Mutating a nanobody against a STAS domain protein

The target, a STAS domain-containing protein from Streptomyces: MNTQPSARVHSYEERGTFVVVVSGEFDMEEQELLLAAWGEAERRNLPVTAVDLSGVTFGDSSFIHGLSQGWLRHRDSGRKLVLAGPLHPRLEMLLDLTGVLEHFDTVASLADALTDSPEEPAG

The starting nanobody: EVQLVESGGGLVQAGGSLRLSCAASGRTFSILAMGWFRQAPGKERTFVARITWSSGSAYYADSVKGRFTISRDNAKNTVYLQMNSLKPEDTAIYYCAALAQEGLYRLEPYWGQGTQVTVSS

This is the structural model for those sequences.
């Protein structure tokens, strides 16, 4: 595959959950974007972060590191990091065989991650 | 470019045992891990077990822990799954999987064709 788009990472808050959306092909140059998103999650200090990986087409060892850093930072602060799919089959196999997937609560979609959030704020 | 060939599936009564084998061949630069997944009728494929190639460390899904054992033979590029105390819910197509590192940082997964395991009650 001859693809040149950088990975995109953007984030927002919805229903008391911090959402991080990752898409595209992830390499070392994009690792800083993911780390910055984890920093923003910390500043917002919401109980749950959902990282939507449904748009990720490829990942390498830098992607594995970026996810692991997110897990550690959330664990260390007592916040929950949830992986939202659907995962591209190649990515799912990568995460399973590297042992990374076992560290995360995984849901089938971002919508499912938002319904599993602790509580919508009262109006 | 890695080919995986499974064998050892079949029909067995509950409480019985089966041993699956999967041989890898082809042009592999570095195998990082091999493992097994399964797909029950009408369900999505799920992880069963993996073994890290360099260390031999094994990891199992909770549903099979204590009953299944994964092992490897590095000389033959072969992974095995010993399945004991089989239950009807273990009925599935079992797929061998391998993760190879190809080039500097490229990670490439490979699947086998699958072998049927049927456990009758």
């Amino acid at each position: 595959m001859n693809t040149q788009p950088s990975a995109r990472v953007h984030s927002y808050e919805e229903r008391g959950t911090f959402v991080v959306v990752v898409s595209g092909e992830f390499d070392m140059e994009e690792q800083e974007l993911l780390l910055a998103a984890w920093g923003e999650a910390e500043r917002r200090n919401l109980p749950v972060t959902a990282v939507d990986l449904s748009g990720v087409t490829f990942g390498d060892s830098s992607f594995i590191h970026g996810l692991s850093q997110g897990w550690l930072r959330h664990r260390d602060s007592g916040r929950k990091l949830v992986l939202a799919g659907p995962l591209h089959p190649r990515l799912e196999m990568l995460l399973d065989l590297t042992g990374v997937l076992e560290h995360f609560d995984t849901v089938a979609s971002l919508a499912d991650a938002l319904t599993d959030s602790p509580e919508e704020p009262a109006g | 470019e890695v080919q995986l060939v499974e064998s050892g599936g079949g029909l067995v009564q509950a409480g019985g045992s089966l041993r699956l084998s999967c041989a890898a061949s082809g042009r592999t630069f570095s195998i990082l891990a091999m493992g097994w997944f399964r797909q029950a009728p009408g369900k999505e494929r799920t992880f069963v077990a993996r073994i890290t190639w360099s260390s031999g460390s094994a990891y199992y899904a909770d549903s099979v822990k204590g009953r299944f054992t994964i092992s490897r033979d590095n000389a033959k590029n072969t992974v095995y799954l010993q399945m004991n105390s089989l239950k009807p819910e273990d009925t599935a197509i079992y797929y061998c999987a391998a993760l190879a590192q190809e080039g500097l940082y490229r990670l490439e997964p490979y699947w086998g064709q699958g072998t049927q395991v049927t456990v009758s009650s």

The site centres on a helical patch of the target, where hydrophobic Met93, Leu94 and Leu97 lie beside acidic Asp96 and Glu102. The nanobody meets it with CDR2, CDR3 and the framework aromatics Phe37, Phe47 and Trp111. All structures and outcomes here come from a prediction model, and real binding may differ. Numbering is sequential along each chain rather than by an antibody scheme. Each candidate mutates the current lead, the best nanobody so far, and is compared with it.

1. Problem: Binder Ser54, in CDR2, makes no steady contact with the target. What does S54D do? Solution: Predicted affinity rises, and this becomes the current lead. Asp54 makes no steady contact either, and binder Arg50 loses its hydrogen bond to the backbone of target Asp96, so the contacts do not explain the gain.

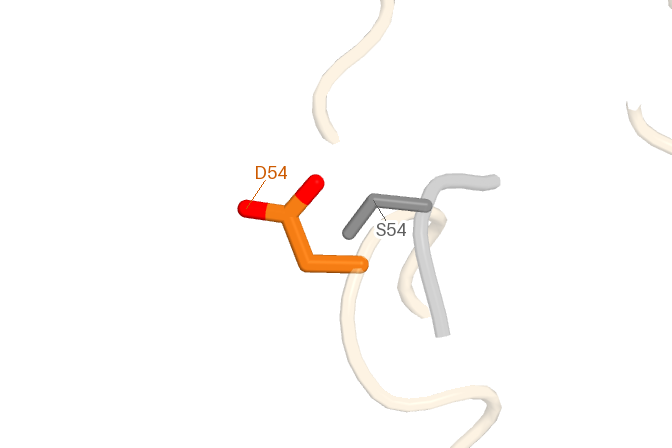
S54D, with no target residue near enough to draw; close-ups show old side chains in gray, new ones in orange and target residues in blue. The close-ups each come from a single predicted structure, whose polar contacts are dashed; the text goes by what most predictions agree on, which may be fewer bonds.

2. Problem: In CDR3, Leu99 packs against target Leu94 and Leu97, Tyr105 rests on target Met28, and Tyr110 grazes target Met93. How do L99Q, Y105K and Y110W fare together? Solution: The candidate falls far behind in the prediction, with no reliable pose. Putting polar glutamine against two leucines may be costly, but the three effects cannot be separated.

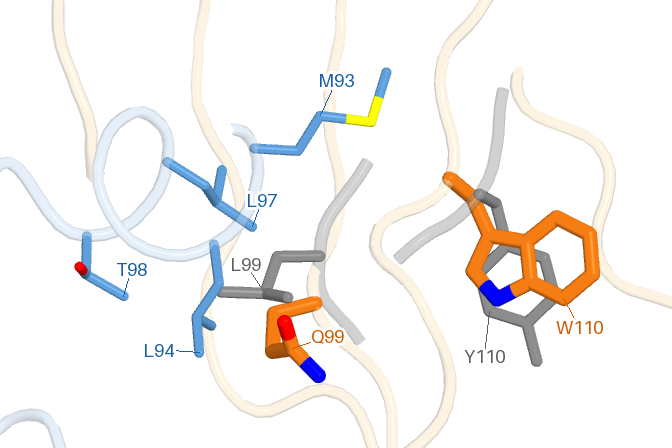
L99Q and Y110W with target Met93, Leu94, Leu97 and Thr98.

3. Problem: CDR2's Arg50 lies against target Leu97 and forms a salt bridge with target Glu102. What follows from R50S? Solution: It ranks better and is kept. Ser50 gives up the salt bridge but still touches target Leu97, and hydrogen-bonds to the backbone of Asp96 and Leu97. Binder Tyr59 gains contact with target Thr98 and Gly99, while binder Leu99 loses target Leu97. A short hydroxyl side chain probably lets the target backbone sit closer.

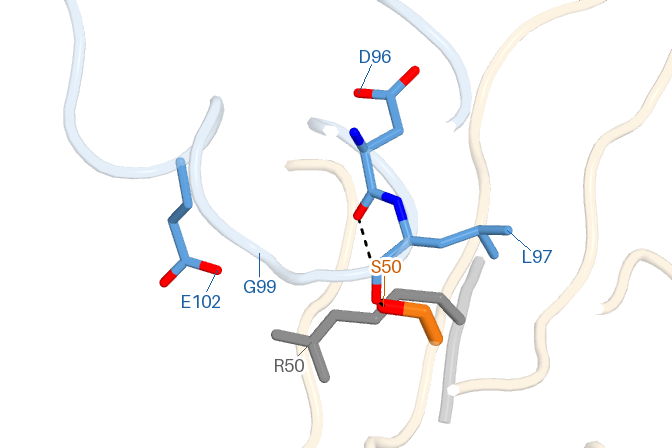
R50S with target Asp96, Leu97, Gly99 and Glu102.

4. Problem: Binder Ser50 now bonds to the target backbone at Asp96 and Leu97. What happens with S50F? Solution: Predicted affinity falls sharply, and the model cannot place the nanobody with confidence. Phenylalanine has no hydroxyl to offer, and its ring is likely too bulky here.

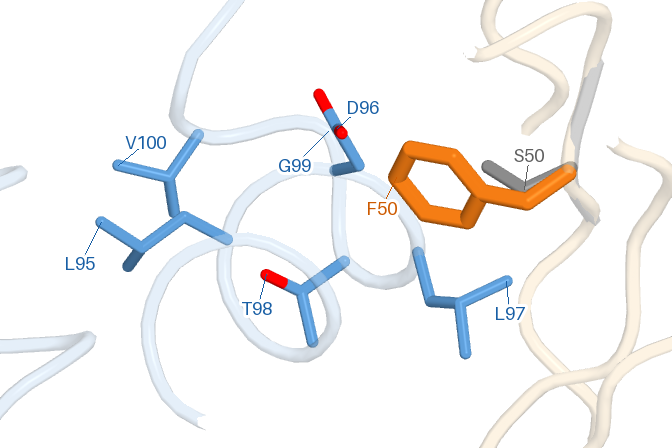
S50F in an overlay with target Asp96, Leu97, Thr98 and Gly99.

5. Problem: CDR2's Tyr59 lies against target Thr98 and Gly99. How does Y59K compare? Solution: It ranks far worse and yields no dependable pose. Glycine leaves the backbone exposed, a surface that a flat ring may cover better than flexible lysine can.

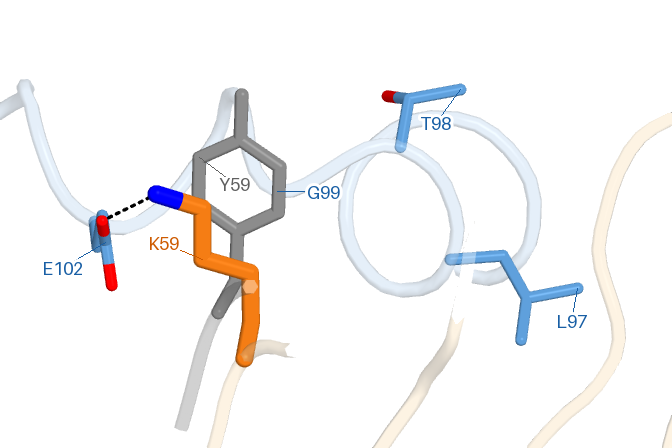
Y59K with target Thr98, Gly99 and Glu102.

6. Problem: CDR1's Ala33 touches target Leu97, and CDR3's Tyr105 now only brushes target Phe58 and Asp60. What comes of A33S with Y105T? Solution: The pair comes out ahead in the prediction and is carried forward. Ser33 hydrogen-bonds to the backbone of target Leu97. Thr105 packs against and hydrogen-bonds to target Asp60, while its backbone bonds to target Ser61, including the backbone there. Binder Leu99 regains target Leu97, and binder Leu104 meets target Met28. Small hydroxyl residues seem to suit both polar spots, though neither mutation can claim the gain alone.

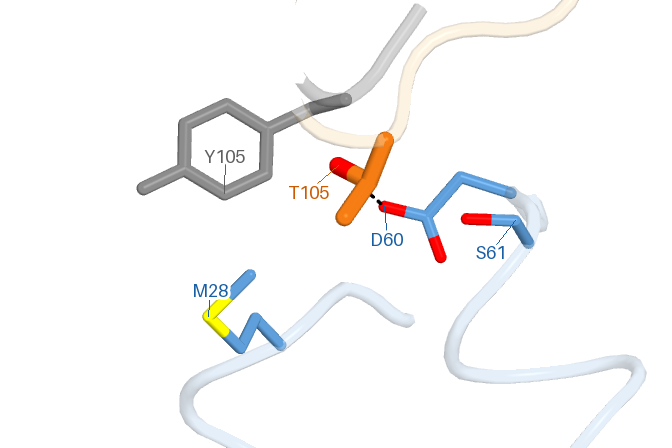
Y105T in an overlay with target Met28, Asp60 and Ser61.

7. Problem: CDR1's Phe29 has no lasting contact with the target. What is the effect of F29S? Solution: Predicted affinity is about the same, and the current lead stays. Ser29 also remains clear of the target, which probably explains the indifference.

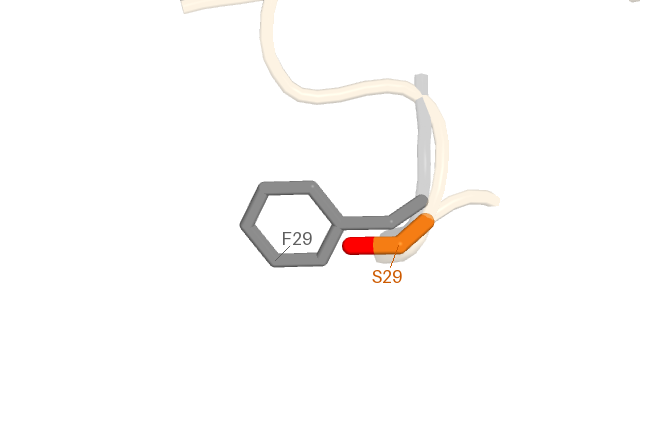
F29S, with no target residue near enough to draw.

8. Problem: In the current lead, binder Tyr59 touches target Gly99 and Glu102. What about Y59L? Solution: The candidate ranks far worse. Leu59 keeps target Gly99 but not Glu102. Binder Ser50 also loses its bond to target Asp96, and binder Leu104 leaves target Met28. A branched hydrocarbon is apparently a poor substitute for a flat ring with a polar edge.

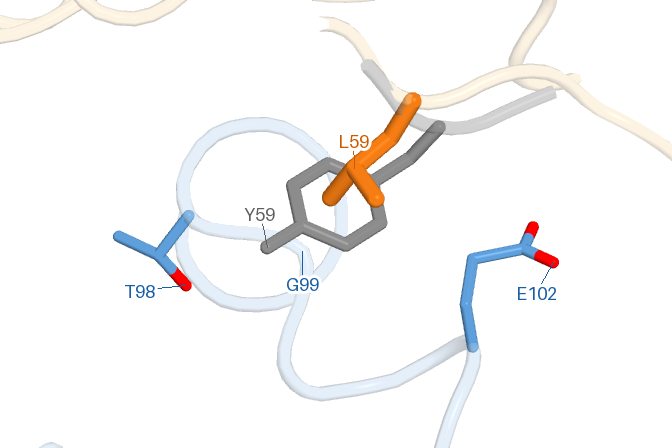
Y59L with target Thr98, Gly99 and Glu102.

9. Problem: Pro109, in CDR3, sits against target Arg90 and Met93. Where does P109W leave the design? Solution: Far behind in the prediction, without a trustworthy pose. The large indole may simply not fit against this helical surface.

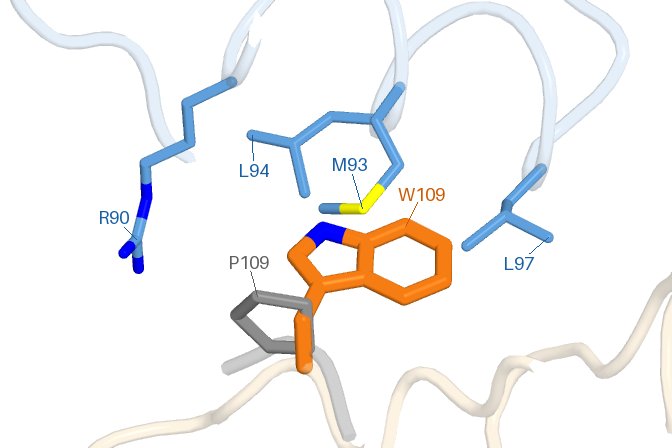
P109W in an overlay with target Arg90, Met93, Leu94 and Leu97.

10. Problem: Binder Phe29 and CDR3's Ala100 make no steady target contact, while binder Pro109 touches target Arg90 and Met93. What do F29S, A100S and P109E do together? Solution: Predicted affinity rises, and all three enter the current lead. Neither serine engages the target. Glu109 keeps both of proline's contacts and forms a salt bridge with target Arg90, as binder Glu108 loses its own. The bridge may be better placed from position 109, but P109E is not tested alone and A100S could contribute.

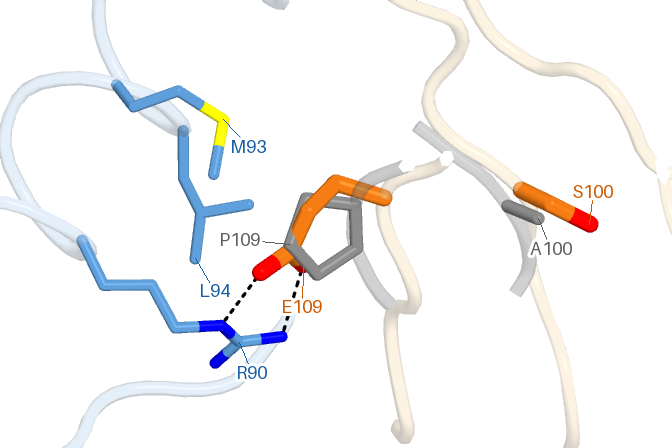
P109E and A100S with target Arg90, Met93 and Leu94.

11. Problem: Binder Ser50 bonds to the target backbone, and binder Glu109 pairs with target Arg90. How do S50D and E109Y fare? Solution: They rank far worse, and no convincing pose emerges. Aspartate brings negative charge near target Asp96 and Glu102, while tyrosine removes the salt bridge and adds bulk. Either could be responsible.

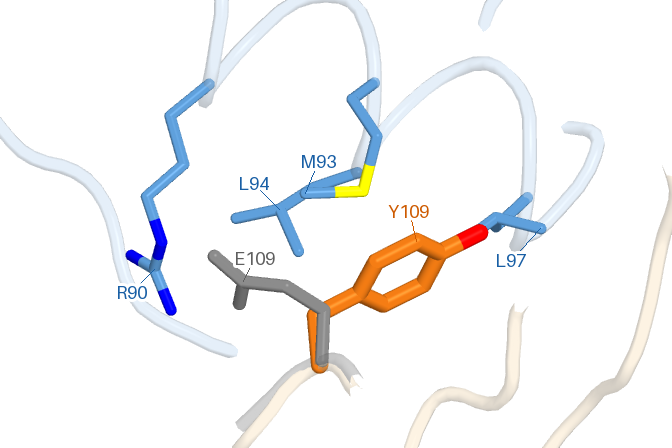
E109Y in an overlay with target Arg90, Met93, Leu94 and Leu97.

12. Problem: CDR1's Gly35 just reaches target Leu97, and CDR3's Leu104 leans on target Met28. What results from G35A with L104K? Solution: Predicted affinity falls steeply, and the placement becomes uncertain. The added methyl might crowd target Leu97, or lysine might be a poor partner for hydrophobic methionine.

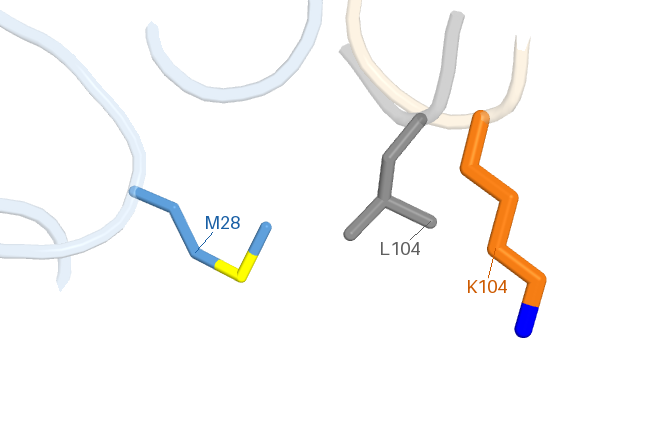
L104K in an overlay with target Met28.

13. Problem: Binder Ser50 holds the target backbone, and binder Leu104 touches target Met28. CDR3's Leu107 packs against target Asp60, Ser61 and Leu94, its backbone bonding to target Arg90. What do S50K, L104V and L107Y produce? Solution: The candidate comes out far behind in the prediction, with no settled pose. Lysine and tyrosine may overfill close-fitting spots, and valine shortens the reach toward target Met28, but the cause is not isolated.

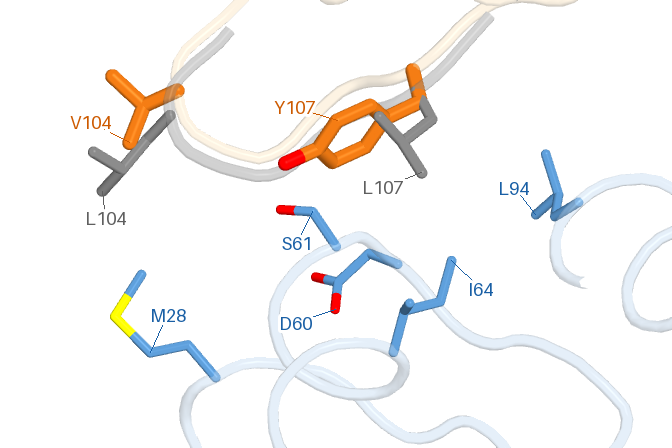
L107Y and L104V in an overlay with target Met28, Asp60, Ser61 and Leu94.

14. Problem: Binder Ser50 bonds to target Asp96 and Leu97, CDR2's Thr52 skims target Thr98, and binder Glu109 pairs with target Arg90. What happens with S50R, T52S and E109P? Solution: This ranks far worse. Arg50 regains its salt bridge with target Glu102 and bonds to the backbone of Asp96, but not of Leu97. Pro109 keeps the packing without the charge pair, Ser52 has no steady contact, and binder Tyr59 loses target Gly99. The loss fits the earlier gains from replacing these same arginine and proline residues, though T52S may share the blame.

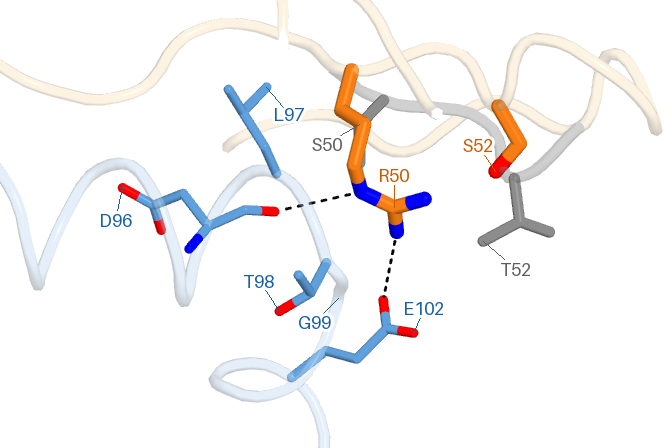
S50R and T52S with target Asp96, Leu97, Thr98 and Glu102.

15. Problem: Binder Tyr59 still covers target Gly99 and Glu102. How does Y59H compare? Solution: It comes out about level in the prediction and is not adopted. His59 keeps both contacts and adds a hydrogen bond to target Glu102. Set beside lysine and leucine, this suggests that a flat, polar ring is what matters.

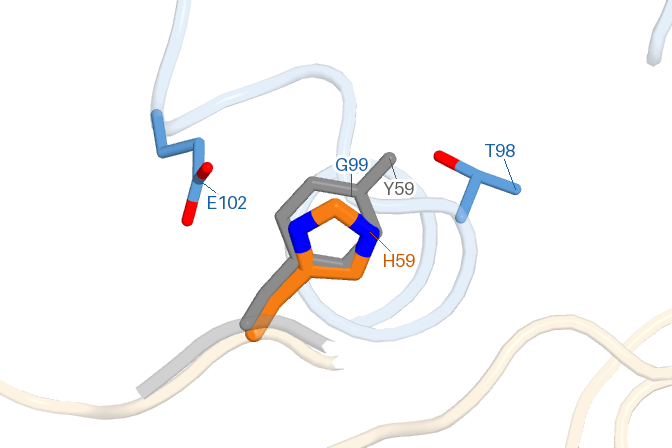
Y59H with target Thr98, Gly99 and Glu102.

16. Problem: Binder Thr52 lightly touches target Thr98, near binder Tyr59's contacts with target Gly99 and Glu102. What is the effect of T52Y with Y59L? Solution: Predicted affinity falls a long way, and the pose is unresolved. Y59L alone was already very costly, so we learn only that a ring at position 52 does not rescue it.

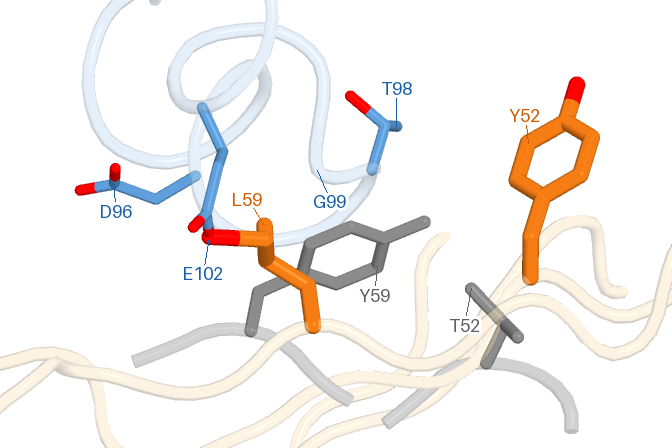
Y59L and T52Y with target Asp96, Thr98, Gly99 and Glu102.

17. Problem: Binder Leu99 nestles against target Leu94 and Leu97. What does L99F do? Solution: It ranks far worse. The nanobody takes a different pose, with Phe99 touching target Leu97 and Thr98 instead. Being hydrophobic is apparently not enough, and leucine's size and shape likely matter.

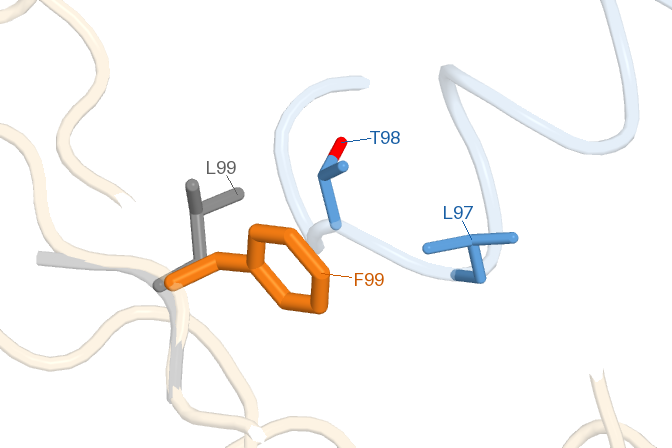
L99F in an overlay with target Leu97 and Thr98.

18. Problem: CDR3's Ala97 touches target Leu97. What follows from A97V? Solution: Predicted affinity holds roughly steady, and the current lead is unchanged. Val97 meets the same leucine, so there seems to be room for a little more hydrocarbon but no clear reward.

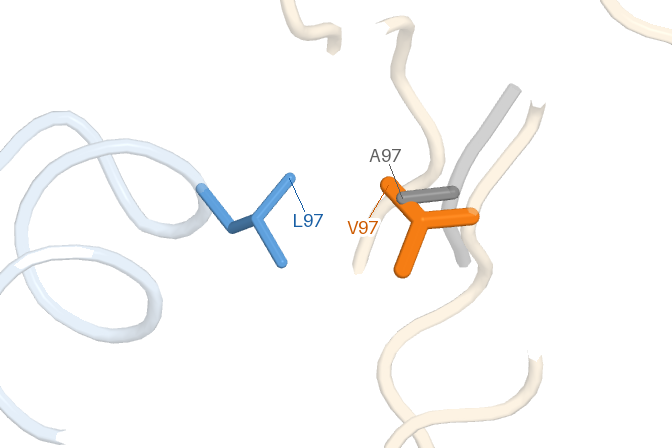
A97V with target Leu97.

The best design overall is candidate 10, which carries F29S, A33S, R50S, S54D, A100S, Y105T and P109E. It ranks far better than the start in the prediction, and its modelled interface is moderately confident.

Its sequence: EVQLVESGGGLVQAGGSLRLSCAASGRTSSILSMGWFRQAPGKERTFVASITWDSGSAYYADSVKGRFTISRDNAKNTVYLQMNSLKPEDTAIYYCAALSQEGLTRLEEYWGQGTQVTVSS

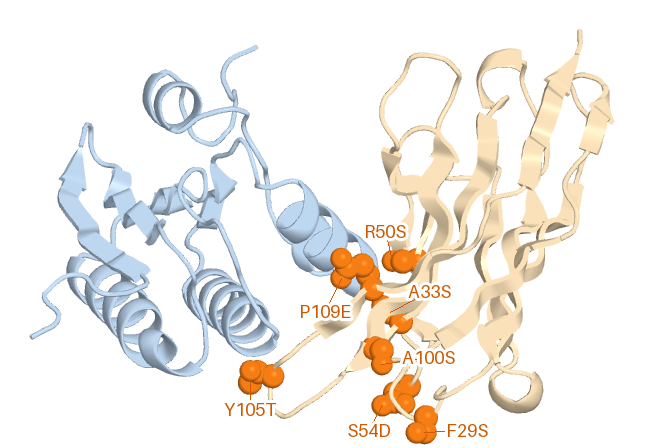
The final complex, with the target in pale blue, the binder in pale orange and the side chains that differ from the start as orange spheres.

What does this target want from a binder? The predictions favor hydrophobic cover for target Met93, Leu94 and Leu97, supplied by binder Phe37, Ala97 (or valine), Leu99, Leu107 and Trp111. Binder Phe47 rests on target Asp96, and binder Leu104 on target Met28. Around this core they favor small hydroxyl residues: serine at binder position 50 for the target backbone at Asp96 and Leu97, and, supported only as a pair, Ser33 for that same Leu97 backbone and Thr105 for target Asp60 and Ser61. Binder position 59 does best with tyrosine or histidine over target Gly99 and Glu102, and glutamate at 109 appears to suit target Arg90.

The predictions disfavor arginine or phenylalanine at binder position 50, lysine or leucine at 59, phenylalanine at 99 and tryptophan at 109. A close fit appears to count for more here than added bulk, or than a salt bridge to target Glu102.